Shaping a minibinder against a bacterial thermonuclease homolog

A surface that mixes positively charged side chains with exposed rings poses two problems for a binder, which must cover the nonpolar patches without stranding the charged groups beside them. The site on this target, a bacterial homolog of micrococcal nuclease (thermonuclease), was of that kind. Its strands presented tyrosine, histidine and arginine, while a nearby loop and the start of a helix presented lysine, proline and more arginine.

Target sequence: MSATLLCLVIAIGDGDSLSVRCGDRRPKRVRVAAIDAPELRQAFGQRARQNLARLCFRQQARLYALGHDTYGRMLAHVRCGGQNVATAQVRAGLAWVYAPQAGKHPRLEALQAQARQARTGLWSQPRPTAPWDYRRRHKRH

Starting minibinder, 80 residues: MEEKLEKILDNLKEEEETVKEFLKFLREIRESLISSGDNSEKTKKLIKEVEKLIIEKEFSQDFNKDDIKRVRQILKKISQ

In silico complex, binder last:
């Protein structure tokens, strides 16, 4: 119970990040757990953002808080309109399963494999670049 | 209950139905603990542990071998 929140989604960052307001408190930045979406300037980055907006923007979201990332964003499982956001993004080929957690998300990994086999979304590219590789090549200081 | 857990593990095709089966099993464990009528602190803690796992897996809609290990530990404590 203590880890669950009901919040209004007030902004979309990219395909795996959003800002929420939970009651009277200041807005919180949220990172969707288990996935890594393309960066906004990366191929499919805008599509991933658009799909997150379709699912969540100006909607009540149910969050299960897992902690905070190194940037102070709340890391959470996110559900919008009854849909799990990580599942929706991976199934649509609009996010990668978060590579440092290999084996921790077997259903998402299976959905990623299915999207890859079907060449859905970002998998329609012959050699898609992972977001962590993209960030390394386009490092910001 | 261990045999049911092994069947869930054997069906690890990571499908939505397998996650639903895991959640159903967790709810059965919770109900068994509640219906036992045992009000000990041990049993209360086990109920809370199972409830936390149910909520987490309902949100994530995924489970893994670490989750199975946690459930096995719960079942062991129940049998003690």
């Amino acid at each position: 119970m203590s880890a669950t929140l009901l919040c209004l989604v007030i902004a979309i960052g990219d395909g795996d990040s959003l800002s929420v307001r939970c009651g009277d408190r200041r807005p919180k930045r949220v990172r969707v757990a288990a996935i890594d979406a393309p960066e906004l300037r990366q191929a499919f980055g805008q599509r991933a953002r658009q799909n997150l907006a379709r699912l969540c923007f100006r909607q009540q979201a149910r969050l299960y808080a897992l902690g905070h990332d190194t940037y102070g964003r709340m890391l959470a499982h996110v559900r919008c309109g009854g849909q799990n956001v990580a599942t929706a993004q991976v199934r649509a080929g609009l996010a990668w399963v978060y590579a440092p957690q290999a084996g921790k998300h077997p259903r998402l990994e299976a959905l990623q494999a299915q999207a890859r086999q079907a060449r859905t979304g970002l998998w329609s590219q012959p050699r898609p670049t992972a977001p962590w590789d993209y960030r390394r090549r386009h490092k910001r200081h | 209950m261990e045999e049911k857990l092994e069947k869930i593990l054997d069906n690890l095709k990571e499908e939505e139905e397998t996650v639903k089966e895991f959640l159903k099993f967790l709810r059965e464990i919770r109900e068994s603990l509640i219906s036992s009528g045992d009000n000990s602190e041990k049993t209360k803690k086990l109920i809370k542990e199972v409830e936390k796992l149910i909520i987490e897996k309902e949100f994530s809609q995924d489970f893994n071998k670490d989750d199975i290990k946690r459930v096995r530990q719960i079942l062991k404590k129940i049998s003690q």

All structures and all shifts in binding described here came from computation, not from experiment.

In the starting model, the binder's third helix lay across the target's strands. Binder I55 and E56 rested against target Y64, and binder F59 sat among target T4, R62, L63, Y64, H77 and R79. The binder's next loop, carrying D62 and N64, followed the target from K104 to L108, while binder E14 and E16 met target P106 and R107, respectively. Each variant was made from the best design so far, the current lead, and compared with it.

The first variant, E14G, was predicted to bind better than the start and became the current lead. The glutamate, in a binder loop, had leaned on target P106, whereas glycine only grazed target P106, R107 and A110. Added contact therefore did not explain the gain. Glycine has no side chain and allows unusual backbone angles, so it may have let the loop settle more comfortably against the target helix.

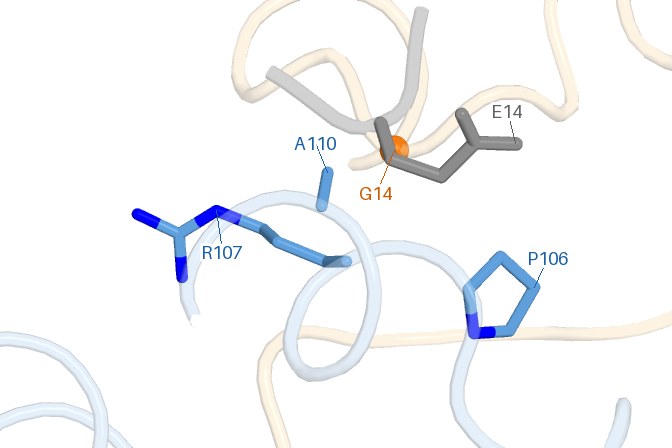
E14G beside target P106, R107 and A110, with the old side chain in gray, the new residue in orange and target residues in blue. These views use one predicted model apiece and draw its polar contacts as dashes; the text goes by what most predictions agree on, which may be fewer bonds.

With L12Y, in the same loop, the modelled interface improved, and the replacement was kept. Leucine had scarcely reached target P106, but tyrosine lay against it, and the backbone of binder G14 gained a hydrogen bond to target R107. Aromatic rings often pair well with the ring of proline, which probably contributed here.

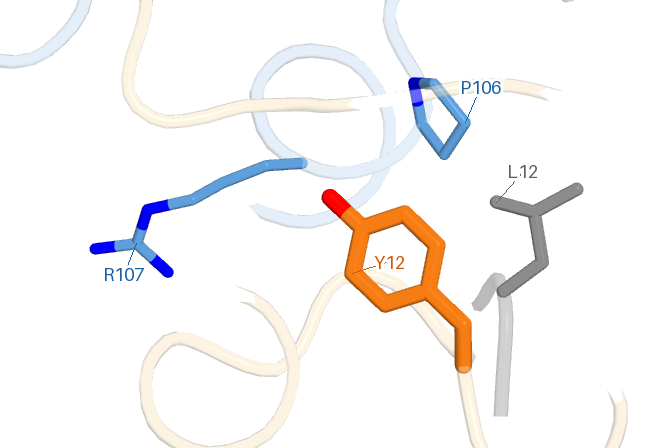
L12Y with target P106 and R107.

I55Y, in the third helix, came out behind in the prediction, so isoleucine stayed. Both side chains contacted target Y64. Nearby, binder F59 lost its contact with target T4 while gaining one with V78 and a backbone hydrogen bond to R79. The larger ring may have nudged the helix into a less favorable position, although the contacts alone did not settle the cause.

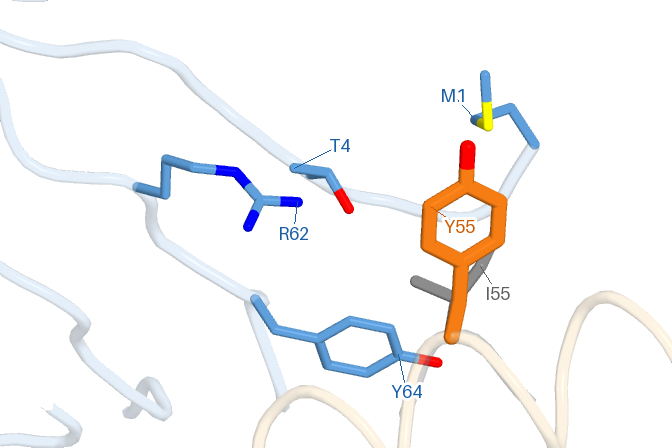
I55Y with target M1, T4, R62 and Y64.

One turn along that helix, F59M was predicted to be advantageous and entered the current lead. Methionine occupied the same surroundings as phenylalanine, among target T4, R62, L63, Y64, H77 and R79, and kept the backbone hydrogen bond to target N84. Since the partners were unchanged, any explanation was tentative. A flexible nonpolar chain may have followed this uneven surface more closely than a rigid ring could.

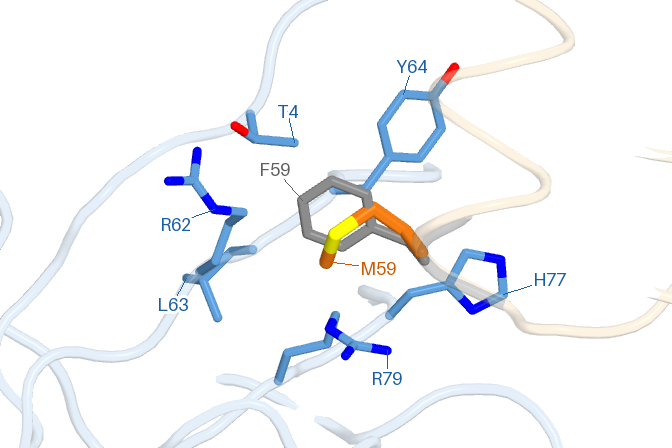
F59M among target T4, R62, L63, Y64, H77 and R79.

The G14Y variant was predicted to bind worse and was set aside. Tyrosine made fuller contact with target P106 than glycine had, and the backbone of binder Q61 gained a hydrogen bond to target R107. However, binder Y12 lost a hydrogen bond to the backbone of that arginine. Together with the glutamate result, this suggested that bulk at position 14 interfered with the fit of the loop.

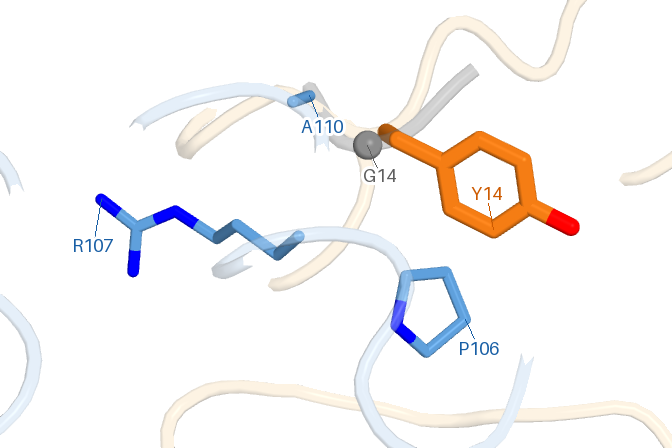
G14Y with target P106, R107 and A110.

Q61E, in the loop after the third helix, came out ahead in the prediction and was carried forward. Glutamine had only brushed target R79 and R107. Glutamate formed a salt bridge with R79 and rested against target N84. Because the two side chains are nearly the same size, the likely benefit was the negative charge, placed beside an arginine-rich part of the target.

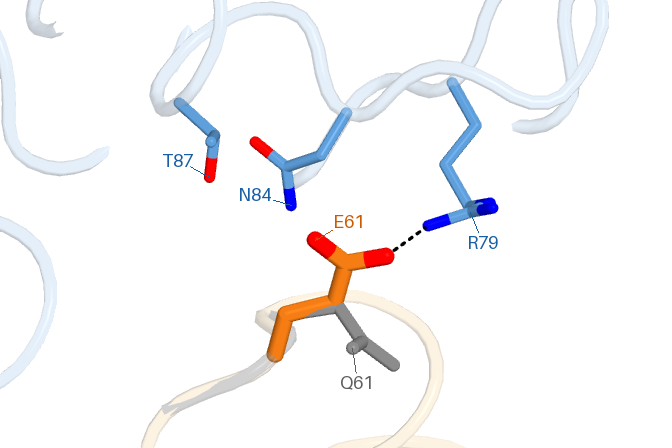
Q61E with target R79, N84 and T87.

The modelled interface deteriorated with F63Y, and the current lead kept its phenylalanine. Either ring at this loop position made only glancing contact with target P106, and the backbone of binder E61 even gained a hydrogen bond to target R107. These contacts did not account for the cost of the added hydroxyl.

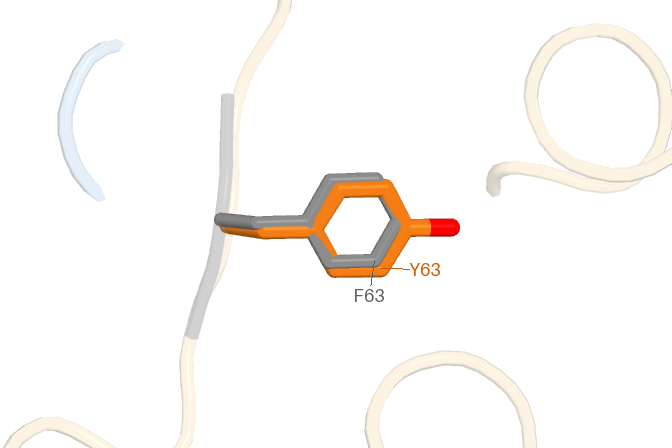
F63Y, with no target residue near enough to be drawn.

E51D was predicted to be tolerated, leaving binding about the same, and was not adopted. Neither acid at this position in the third helix held a lasting contact with the target, which was consistent with a shorter side chain mattering little.

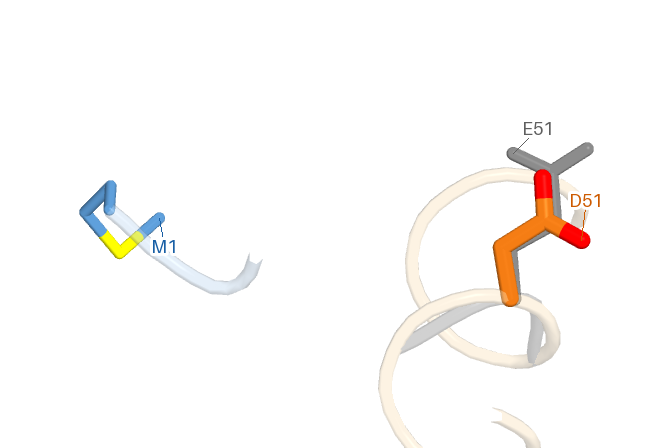
E51D with target M1.

G14Y, tried again on the current lead that now contained E61, once more came out behind in the prediction. Tyrosine lay against target P106, but the backbone hydrogen bond from glycine to target R107 disappeared. New hydrogen bonds from binder E61 to target T87 and R107 apparently did not compensate. Glycine was retained, having been preferred to tyrosine in two sequence backgrounds.

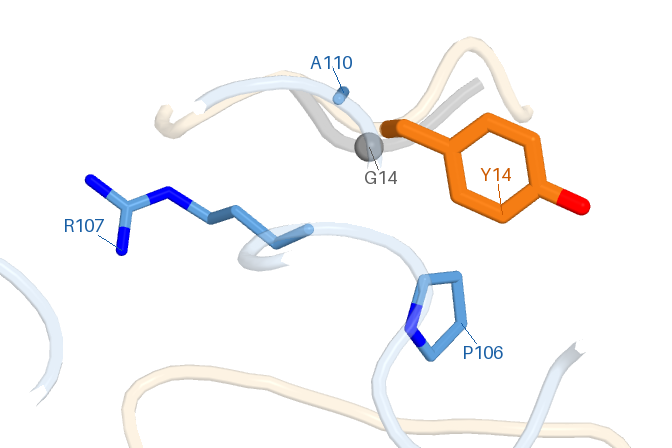
G14Y in the E61 background, with target P106, R107 and A110.

In the second helix, V19S was predicted to be damaging and was dropped. Valine had made marginal contact with target R107, while serine made no consistent contact, although binder N64 gained one with target K104. Such small interface changes left the cause uncertain. Exchanging a nonpolar side chain for a small polar one may have loosened the binder's own packing.

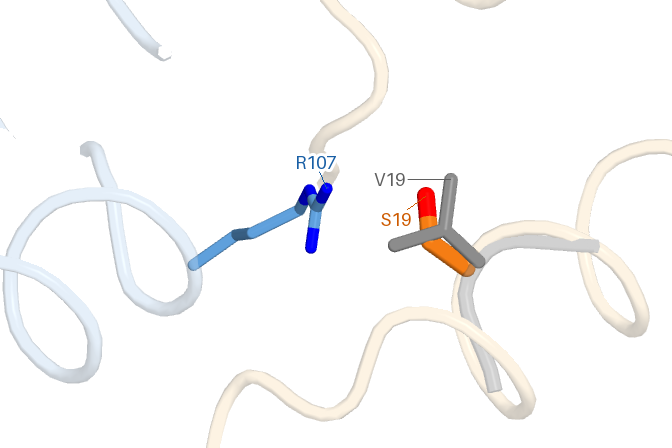
V19S with target R107.

K52F, in the third helix, came out about level in the prediction, so lysine remained. The lysine had touched target S2, and phenylalanine touched target A3 instead. Binder I55 also reached A3, and binder N64 reached target K104. The extra contact near the end of the target chain thus brought no evident advantage.

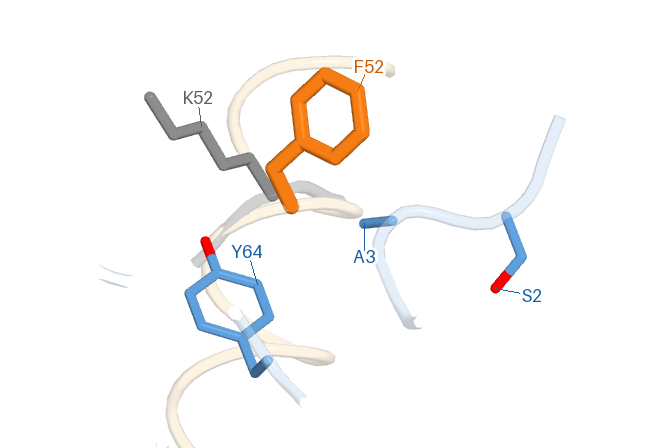
K52F with target S2, A3 and Y64.

The D62L variant was predicted to bind far worse and was rejected. From its loop, the aspartate had nestled against target H105, P106 and R107 and hydrogen-bonded to the backbone of target R107 and L108. With leucine, the binder could no longer be placed reliably on the target. Backbone NH groups at the start of a helix lack their usual partners, and a carboxylate is well suited to capping them. Leucine is similar in shape, but its side chain cannot accept hydrogen bonds, so loss of this cap was the probable cause.

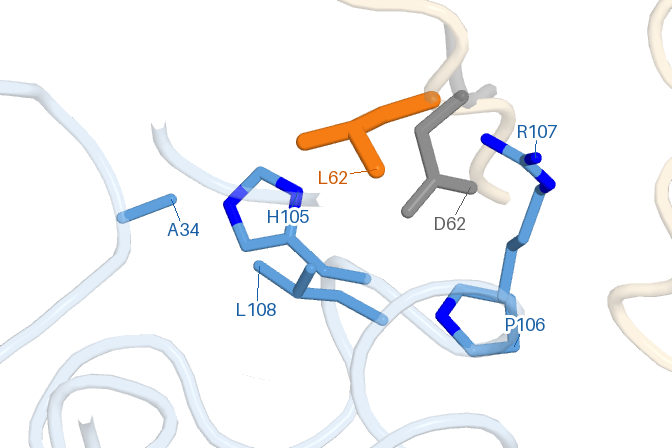
D62L with target A34, H105, P106, R107 and L108.

E15Q left predicted binding essentially unchanged and was not taken forward. The loop glutamate had only skimmed target R107, and glutamine found no regular partner. The charge at this position appeared to contribute little.

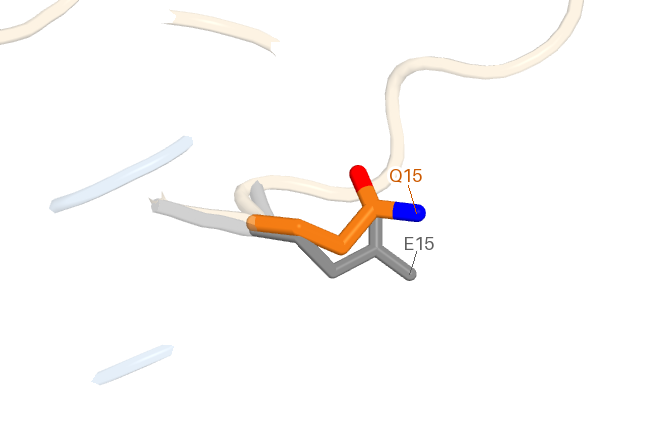
E15Q, with no target residue close enough to appear.

The double replacement E15D/S60A was predicted to bind better and became the current lead. Aspartate 15 remained at the fringe of target R107, as glutamate had been. Alanine 60, like serine, lay against target H77 and made a backbone hydrogen bond to target N84. Alanine favors helices more than serine does and may have steadied the end of the third helix, but the contacts offered no explanation, and neither replacement could be credited alone.

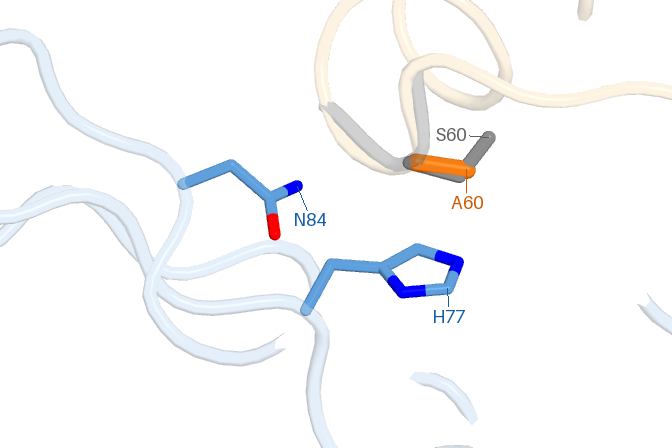
S60A with target H77 and N84.

With Y12V/E16Q, the modelled interface deteriorated, and neither replacement was kept. Valine still touched target P106 but lacked the tyrosine's hydrogen bond to the backbone of target R107. In the second helix, glutamine gave up the glutamate's salt bridge and close contact with the same arginine. Binder E61 gained a salt bridge and a backbone hydrogen bond to R107, as well as a hydrogen bond to target T87. The original hold on R107 seemed to be worth more, although the cost could not be divided between the two replacements.

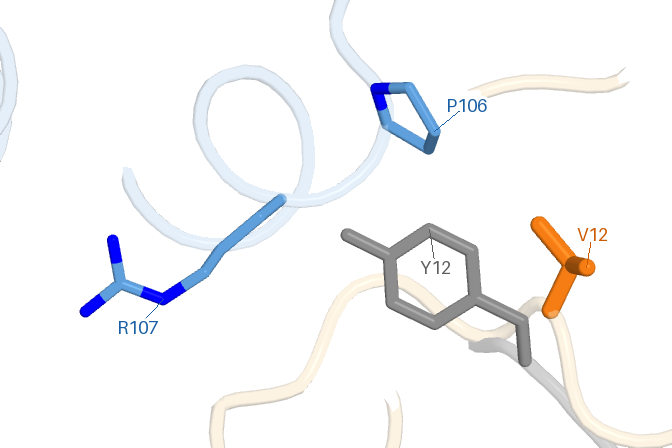
Y12V with target P106 and R107.

A60S/E61D was predicted to bind about as well as the current lead, which stayed as it was. Serine preserved the contacts of alanine with target H77 and N84. The shorter aspartate lost the salt bridge to target R79 and only grazed R79, N84 and R107, while the backbone of binder E58 gained a hydrogen bond to R79. That bond may have offset the loss, or a nearby negative charge may have sufficed without a direct bridge.

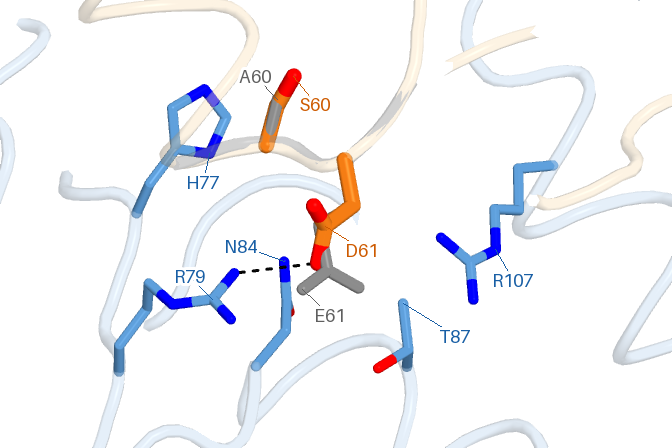
A60S/E61D with target H77, R79, N84, T87 and R107.

The best design overall carried L12Y/E14G/E15D/F59M/S60A/Q61E. It was predicted to bind far better than the start, and its interface was modelled with confidence.

Final sequence: MEEKLEKILDNYKGDEETVKEFLKFLREIRESLISSGDNSEKTKKLIKEVEKLIIEKEMAEDFNKDDIKRVRQILKKISQ

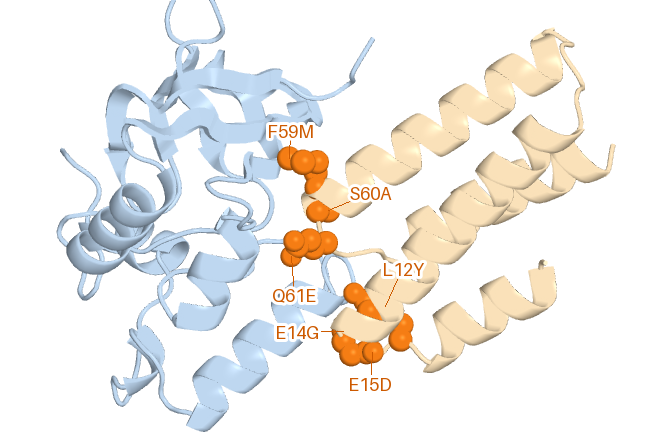
The whole final complex, with the target in pale blue, the binder in pale orange and the side chains that differ from the start as orange spheres.

At the start of the target helix, the predictions favored aspartate at binder position 62 to cap the backbone of target R107 and L108. They also favored a binder that surrounded target P106 and R107, with tyrosine at 12, glycine at 14 and probably an acid at 16, though that position was changed only alongside 12. Binder N64 and D66 added a hydrogen bond and a salt bridge, respectively, at target K104, but were never varied.

On the target's strands, the predictions favored flexible, nonpolar methionine at binder position 59, isoleucine at 55 against target Y64, and a negative charge at 61 near target R79. Alanine at 60 and aspartate at 15 were favored as a pair, while the replacements at 51 and 52 made little difference. The predictions argued against tyrosine at binder positions 14, 55 and 63, against serine at 19 and, most strongly, against exchanging the capping aspartate at 62 for nonpolar leucine.